# Reading an antibody interface on a Companilactobacillus bacteriocin immunity protein

The binder, an antibody Fv, covers a mostly helical surface of a bacteriocin immunity protein from Companilactobacillus, where hydrophobic side chains lie among polar and charged ones. All structures and binding outcomes here come from computation, not measurement.

Target: MNEVISSVNTLLGEFNSTFSDSAIEMEIKKKISKAYISINKLESTKEKYNEIPHALIPLDDFLMQAAVSKKYHFSPEQDRIIKEYKHAYSKSHSGSLGAVLNAAALFHP

Starting design: VH: QVQLVQSGAEVKKPGSSVKVSCKASGGTFRLSTISWVRQAPGQGLEWMGGIRIRNGTTNYAQKFQGRVTITADESTSTAYMELSSLRSEDTAVYYCAREFILRNAFNFWGQGTLVTVSS VL: DIVMTQSPDSLAVSLGERATINCKSSQSLFSDLNEQDLLAWYQQKPGQPPKLLIYWASFRDSGVPDRFSGSGSGTDFTLTISSLQAEDVAVYYCQQNVQLPSTFGQGTKVEIK

Folding the sequences together gives this model.
């Protein structure tokens, strides 16, 4: 559990650092921060672990919407990070939100 | 995890320059912001400047503007800080530190490099 | 520049008792982007680099014991050590990172009484 939480936190931080200051990038950064807060405000390791899929839904929905509407073109580096954080928690949370979150990775060539 | 290893202590004469290195291992260097913080003997911490590795953007504290240059080499995962026109009051331990932008704090620090400026 | 002022400059506390350190900033540290106060606390032992304890005023860094807690908002912040241990003897610094140049408080030395 601690390894998954650490991986997700590191990857959210790295993802955040790939964005600049355009209006859509600032919105993405704000959603990254909200996801991070939702996980890390909780006290116990078990609570943080269980929160990960739920905390990421608003971020992943926004990323999917931005990609589908062509409002933002994610770089290969950004696509890699998205794929990695989804893999980190979907592997350990098998059967939870994995189908919805894994579909988001398919929008990036 | 992330480690920052700095170059060794230096003794310098007034008017000369010093260049301190900070080699990073672990983590993703290109996605880092590296800051330089100094501490004179018995004194507090003073931010000098930093570099965002991904795009090479530097920022310097006004006090050091014109005397400090911060650079990075992605191929060696190494950041550098050069301080010119040294004076005795520049005697300090010089730290490099890594910031994750999301946390807005310095979560990894080098071991420090003592620079002594004396005649 | 944002001036960071700590109080007290030094503090002597008996083992197992509570230590309280205050930090005041000359301007608000709140970030609309992060929706947090960008205030950090560091511990520094002699001959060692600083170690991050608290970020965003109240979030503990990984591996930091539960006896360390941060509180406050805006311009007034507090670091609390709920039950002082021998290994907590150190100098403690607050730092703002809401605007450049990033600035530190002058430090508070904590000793065993």
């Amino acid at each position: 559990m601690n390894e998954v939480i650490s991986s997700v936190n590191t990857l959210l931080g790295e993802f955040n650092s790939t964005f600049s200051d355009s209006a859509i990038e600032m919105e993405i950064k704000k959603k990254i921060s909200k996801a991070y807060i939702s996980i890390n405000k909780l006290e116990s390791t078990k609570e943080k672990y269980n929160e990960i899929p739920h905390a990421l839904i608003p971020l992943d929905d926004f990323l999917m919407q931005a990609a589908v509407s062509k409002k933002y073109h994610f770089s290969p580096e950004q696509d890699r990070i998205i794929k990695e954080y989804k893999h980190a928690y979907s592997k350990s949370h098998s059967g939870s939100l994995g189908a919805v979150l894994n579909a988001a990775a398919l929008f990036h060539p | 995890q992330v480690q920052l290893v700095q170059s060794g202590a230096e003794v310098k004469k007034p008017g000369s320059s010093v260049k301190v290195s900070c080699k990073a291992s672990g983590g993703t260097f290109r996605l880092s912001t590296i800051s330089w913080v100094r501490q004179a003997p018995g004194q507090g911490l003073e931010w000098m400047g930093g570099i965002r590795i991904r795009n090479g953007t530097t920022n310097y504290a006004q006090k050091f503007q014109g005397r400090v240059t911060i650079t990075a080499d992605e191929s060696t995962s190494t950041a550098y800080m050069e301080l010119s026109s040294l004076r005795s009051e520049d005697t300090a331990v010089y730290y490099c530190a890594r910031e994750f932008i999301l946390r807005n704090a310095f979560n990894f620090w080098g071991q420090g490099t003592l620079v002594t400026v004396s005649s | 520049d944002i001036v960071m002022t700590q109080s007290p400059d030094s503090l002597a506390v008996s083992l197992g008792e509570r230590a309280t350190i205050n930090c005041k900033s000359s301007q608000s540290l709140f970030s609309d982007l992060n929706e947090q106060d960008l205030l950090a606390w560091y511990q520094q032992k002699p001959g060692q680099p600083p170690k991050l304890l608290i970020y965003w005023a109240s979030f503990r860094d990984s591996g930091v014991p539960d006896r360390f807690s941060g509180s406050g908002s805006g311009t007034d912040f507090t670091l609390t050590i709920s039950s002082l241990q021998a290994e907590d003897v150190a100098v403690y610094y607050c730092q703002q990172n809401v605007q450049l140049p990033s600035t530190f408080g002058q430090g508070t030395k904590v000793e065993i009484k």

Numbering is sequential along each chain rather than by an antibody scheme. Binder residues are labelled heavy or light.

At the start, heavy CDR-H3 sets Leu102 against target Leu12, Gly13, Ile32, Ser33 and Tyr36. The light chain covers the target from Met26 to Asn40, while heavy Arg30 and Arg54 pair with target Glu77.

## 1. Heavy I101L

With heavy I101L, the predicted verdict for binding is improvement. The isoleucine in CDR-H3 packs against target Ser17, whereas leucine only grazes Asn16 and Ser17, so contacts don't explain the gain. Losing the beta branch may suit the loop's shape. This becomes the running best.

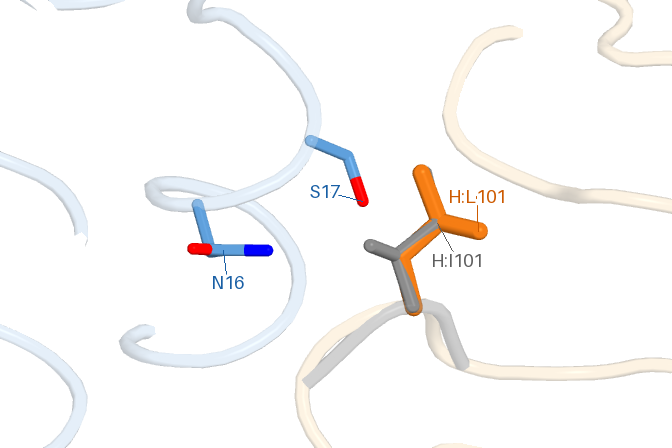
Heavy I101L beside target Asn16 and Ser17, with the old side chain gray, the new one orange and target residues blue. Only one of the repeated predictions is pictured each time, with dashes for its possible hydrogen bonds; the discussion ignores those that don't recur across predictions.

## 2. Heavy F100R

For the binder carrying heavy F100R, modelled association is strongly disfavored relative to the running best. The phenylalanine has no stable contact, and arginine adds a hydrogen bond to target Thr10. However, heavy Arg52 and Arg54 lose their bonds to the target backbone at Phe19 and Thr18, which may outweigh it. The edit is dropped.

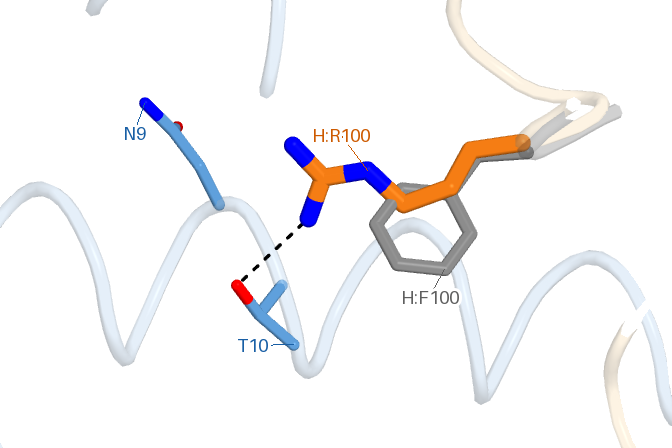
Heavy F100R with target Asn9 and Thr10.

## 3. Heavy R30G and light Y55A

The heavy R30G, light Y55A variant is, as modelled, seemingly a weaker binder. Glycine gives up the salt bridge to target Glu77, and alanine removes a framework ring that both packs on and hydrogen-bonds to target Tyr36. The pose shifts, gaining some packing but losing hydrogen bonds to target Glu14 and Ser17. Either edit could be responsible, and neither stays.

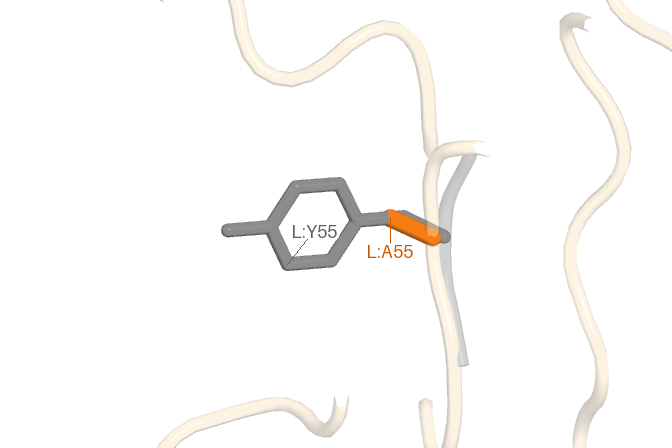
Light Y55A, with the old binder laid onto the new pose and no target residue near enough to draw.

## 4. Heavy L102Y

Predicted affinity following heavy L102Y, with the running best as reference, decreases sharply. Leucine nestles among target Leu12, Gly13, Asn16, Ile32, Ser33 and Tyr36, while tyrosine merely brushes Asn16. The hollow beside Gly13 probably suits a compact aliphatic group better than a long, flat ring. Leucine stays.

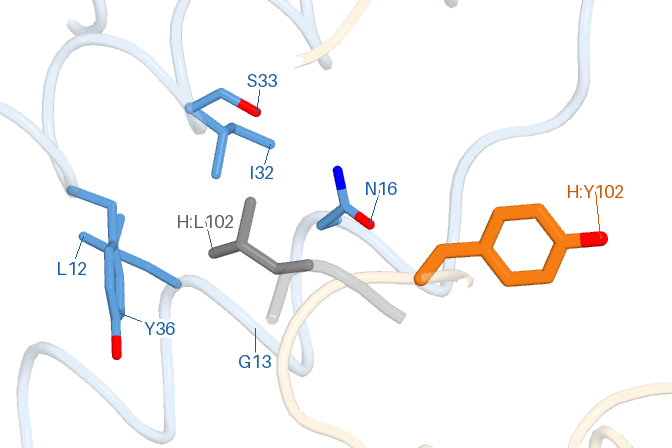
Heavy L102Y with target Leu12, Gly13, Asn16, Ile32, Ser33 and Tyr36.

## 5. Heavy L102R, heavy R103Q and light R60N

Together, heavy L102R, heavy R103Q and light R60N badly hurt predicted binding. They replace the leucine in the hollow, an arginine bonded to target Tyr36, and an arginine paired with target Glu43. No reliable pose emerges, so the new contacts are unknown. Burying a charge is a plausible problem, though not an isolated one. All three are discarded.

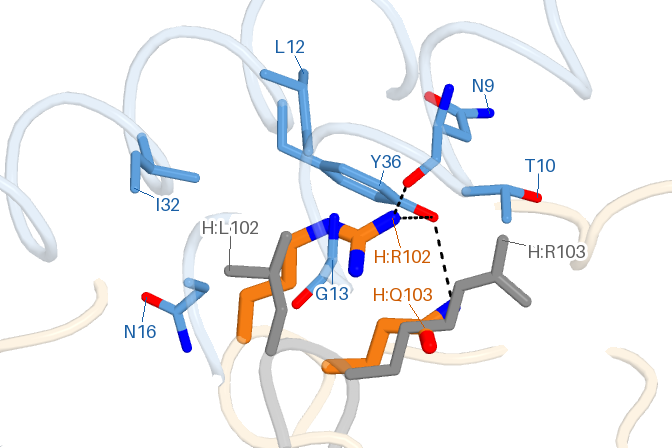
Heavy L102R and R103Q with target residues including Leu12, Gly13, Ile32 and Tyr36.

## 6. Heavy R54I, F100R and R103L

If heavy R54I, F100R and R103L are introduced, the computed verdict is improvement. Heavy Ile54 surrenders the salt bridge to target Glu77 and the hydrogen bond to Thr18, keeping only glancing contact. Heavy Leu103 still packs on target Tyr36, without arginine's hydrogen bond, and heavy Arg100 just reaches that ring.

Leucine may cover the ring at a lower desolvation cost, but no edit can be credited individually. F100R fares badly alone in design 2, so its context evidently matters. All three enter the running best.

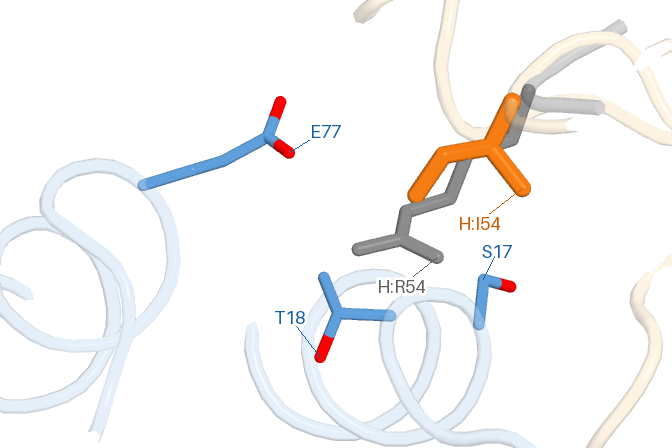
Heavy R54I with target Ser17, Thr18 and Glu77.

## 7. Heavy L101F

With heavy L101F, predicted association is strongly disfavored relative to the running best. Leucine packs on target Ser17 in the current model, while phenylalanine only skims Asn16 and Ser17. Light contact is no obstacle in design 1, so the ring's bulk may instead disturb the loop. Leucine is retained.

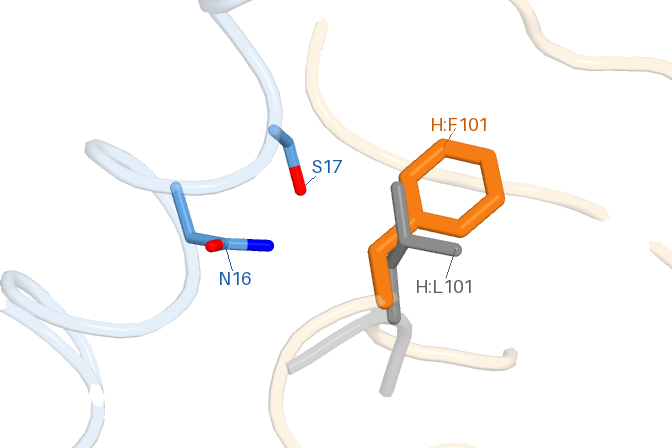
Heavy L101F with target Asn16 and Ser17.

## 8. Heavy N107D

The heavy N107D variant, modelled with the target, looks like a much weaker binder. Neither side chain at this CDR-H3 position holds a target contact, yet light Asn34 loses its hydrogen bond to target Ser33. The added charge may act indirectly, through loop arrangement. The edit is dropped.

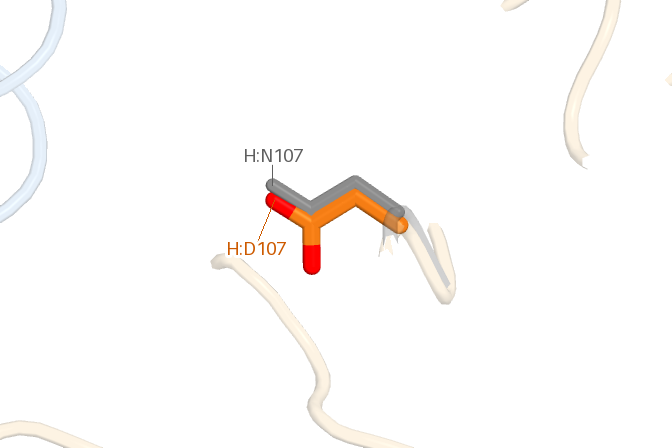
Heavy N107D, with no target residue close enough to draw.

## 9. Heavy L31E and L102I

Following heavy L31E and L102I, computed affinity falls far below the running best. Heavy Leu31 in CDR-H1 packs on target Glu14 and Thr18. Glutamate keeps the Glu14 contact and a backbone bond to Ser17, and gains a salt bridge to target Arg80, but sits near the like charges of Glu14 and Glu77. Heavy Ile102 loses packing on target Leu12 and Ser33. Repulsion and poorer fit could both contribute, and neither edit is kept.

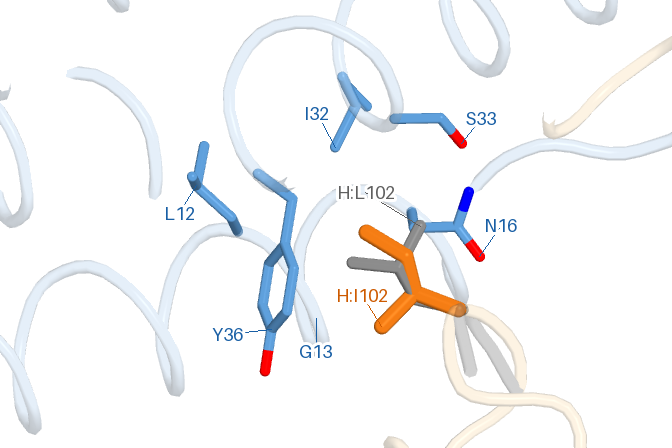
Heavy L102I with target Leu12, Gly13, Asn16, Ile32, Ser33 and Tyr36.

## 10. Heavy E99L and light L38A

The combination of heavy E99L and light L38A helps predicted binding. Neither position, in CDR-H3 and CDR-L1 respectively, holds a target contact before or after. Elsewhere, heavy Arg100 gains a hydrogen bond to the backbone of target Asn9, while heavy Leu102 leaves target Leu12 and light Glu35 loses a salt bridge to target Lys34. The loops may settle differently, though contacts alone don't explain the gain. Both edits join the running best.

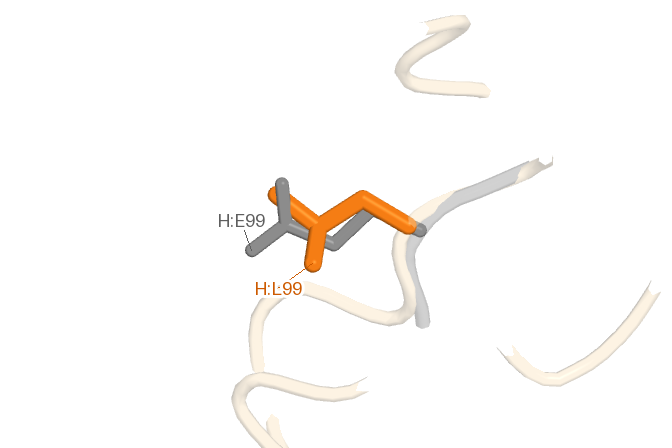
Heavy E99L, with no target residue within drawing range.

## 11. Heavy L102Q

If heavy L102Q is introduced, the predicted verdict is severe impairment. Leucine's packing on target Gly13, Asn16, Ile32, Ser33 and Tyr36 gives way to a complex that cannot be modelled with confidence. Glutamine is similar in size but polar, suggesting that the hollow needs hydrophobicity as well as fit. Leucine remains.

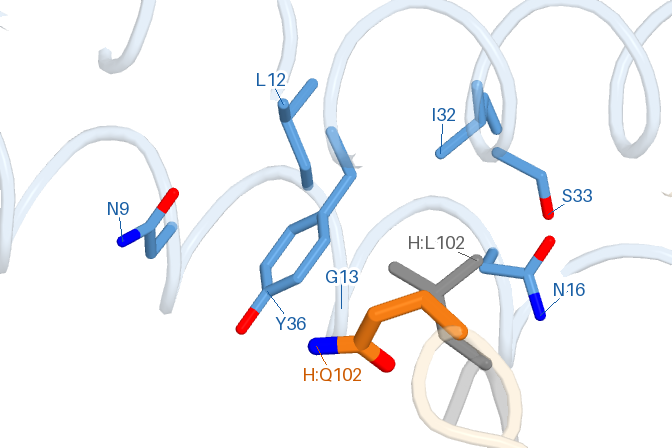
Heavy L102Q with target residues including Gly13, Asn16, Ile32, Ser33 and Tyr36.

## 12. Light Y55W

For the binder carrying light Y55W, modelled association is heavily disfavored. Tyrosine packs on target Tyr36, but tryptophan lies against Asn40 instead. Light Trp56 also loses target Tyr36, light Phe59 loses target Asn40, and heavy Arg100 loses its backbone bond. The larger ring seems to displace its neighbours, at a cost that new contacts with target Leu12 and Lys30 don't repay. Tyrosine stays.

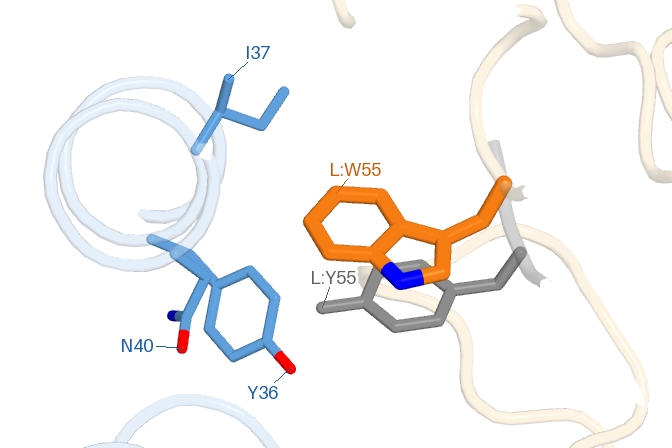
Light Y55W with target Tyr36, Ile37 and Asn40.

## 13. Heavy L31S and light Y55R

The heavy L31S, light Y55R variant appears in the models to be a far weaker binder. The edits remove a leucine packed on target Glu14, Thr18 and Glu77, and the ring against target Tyr36. Losing nonpolar surface at both sites may be the cause, but there is no trustworthy pose and their effects can't be separated. Neither is carried forward.

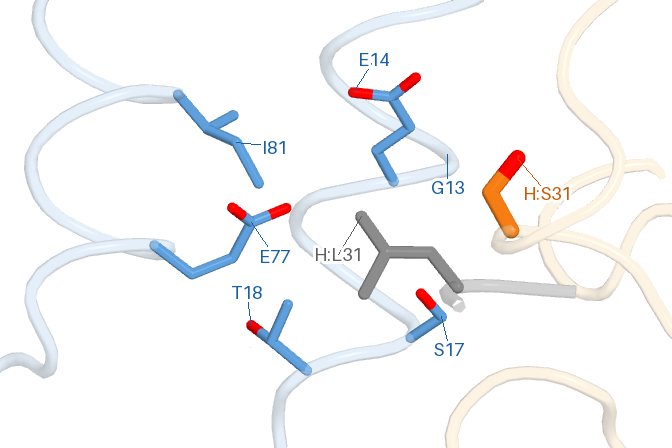
Heavy L31S with target residues including Glu14, Ser17, Thr18 and Glu77.

## 14. Heavy L102Y

Predicted affinity following heavy L102Y, now on the updated running best, decreases steeply. Tyrosine this time packs on target Gly13, Asn16 and Tyr36 and hydrogen-bonds to the Asn9 backbone. It misses leucine's contacts with target Ile32 and Ser33, however, and heavy Arg100 loses its own bond to Asn9. As in design 4, the ring seems to fit the hollow poorly, and it is dropped.

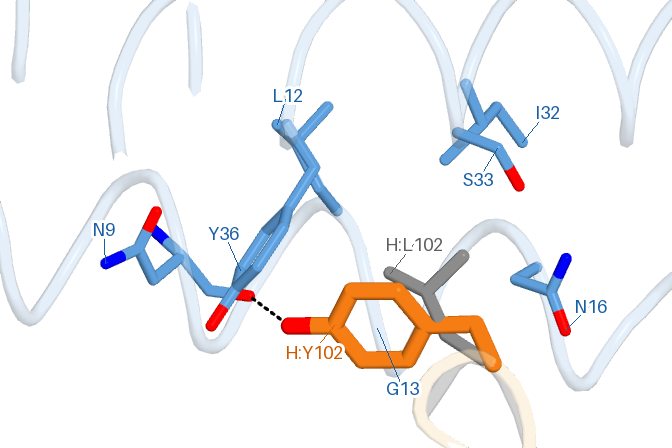
Heavy L102Y with target residues including Asn9, Gly13, Asn16, Ile32, Ser33 and Tyr36.

## What this target wants

The overall best is design 10, carrying heavy R54I, E99L, F100R, I101L and R103L with light L38A. It is predicted to bind far better than the start, with a confidently modelled interface.

Final design: VH: QVQLVQSGAEVKKPGSSVKVSCKASGGTFRLSTISWVRQAPGQGLEWMGGIRIINGTTNYAQKFQGRVTITADESTSTAYMELSSLRSEDTAVYYCARLRLLLNAFNFWGQGTLVTVSS VL: DIVMTQSPDSLAVSLGERATINCKSSQSLFSDLNEQDALAWYQQKPGQPPKLLIYWASFRDSGVPDRFSGSGSGTDFTLTISSLQAEDVAVYYCQQNVQLPSTFGQGTKVEIK

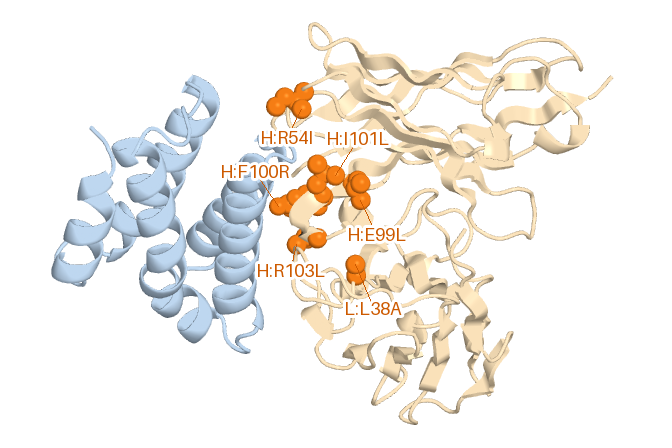
The final complex, with the target pale blue, the binder pale orange and side chains that differ from the start as orange spheres.

The predictions favor leucine at heavy 102, in the hollow lined by target Gly13, Asn16, Ile32, Ser33 and Tyr36. Tyrosine and glutamine each fare badly there, as do combinations containing arginine or isoleucine. At heavy 101, leucine is preferred to isoleucine or phenylalanine.

The models also favor nonpolar cover for target Tyr36, supplied by heavy Leu103, light Trp56 and light Tyr55, where tyrosine outperforms tryptophan. Light Leu33 and Phe59 extend the packing along the same face.

At the edges, the best design keeps heavy Leu31 against target Glu14 and Thr18, salt bridges from heavy Arg30 to target Glu77 and light Arg60 to target Glu43, and target backbone bonds from heavy Arg52 and Arg100. None is shown to be a benefit in isolation.

The predictions argue against polar or bulky groups in the hollow, aspartate at heavy 107 and, less certainly, an acid near target Glu14 and Glu77. An extra hydrogen bond or salt bridge is no guarantee of better modelled binding, especially when it comes with lost contacts nearby.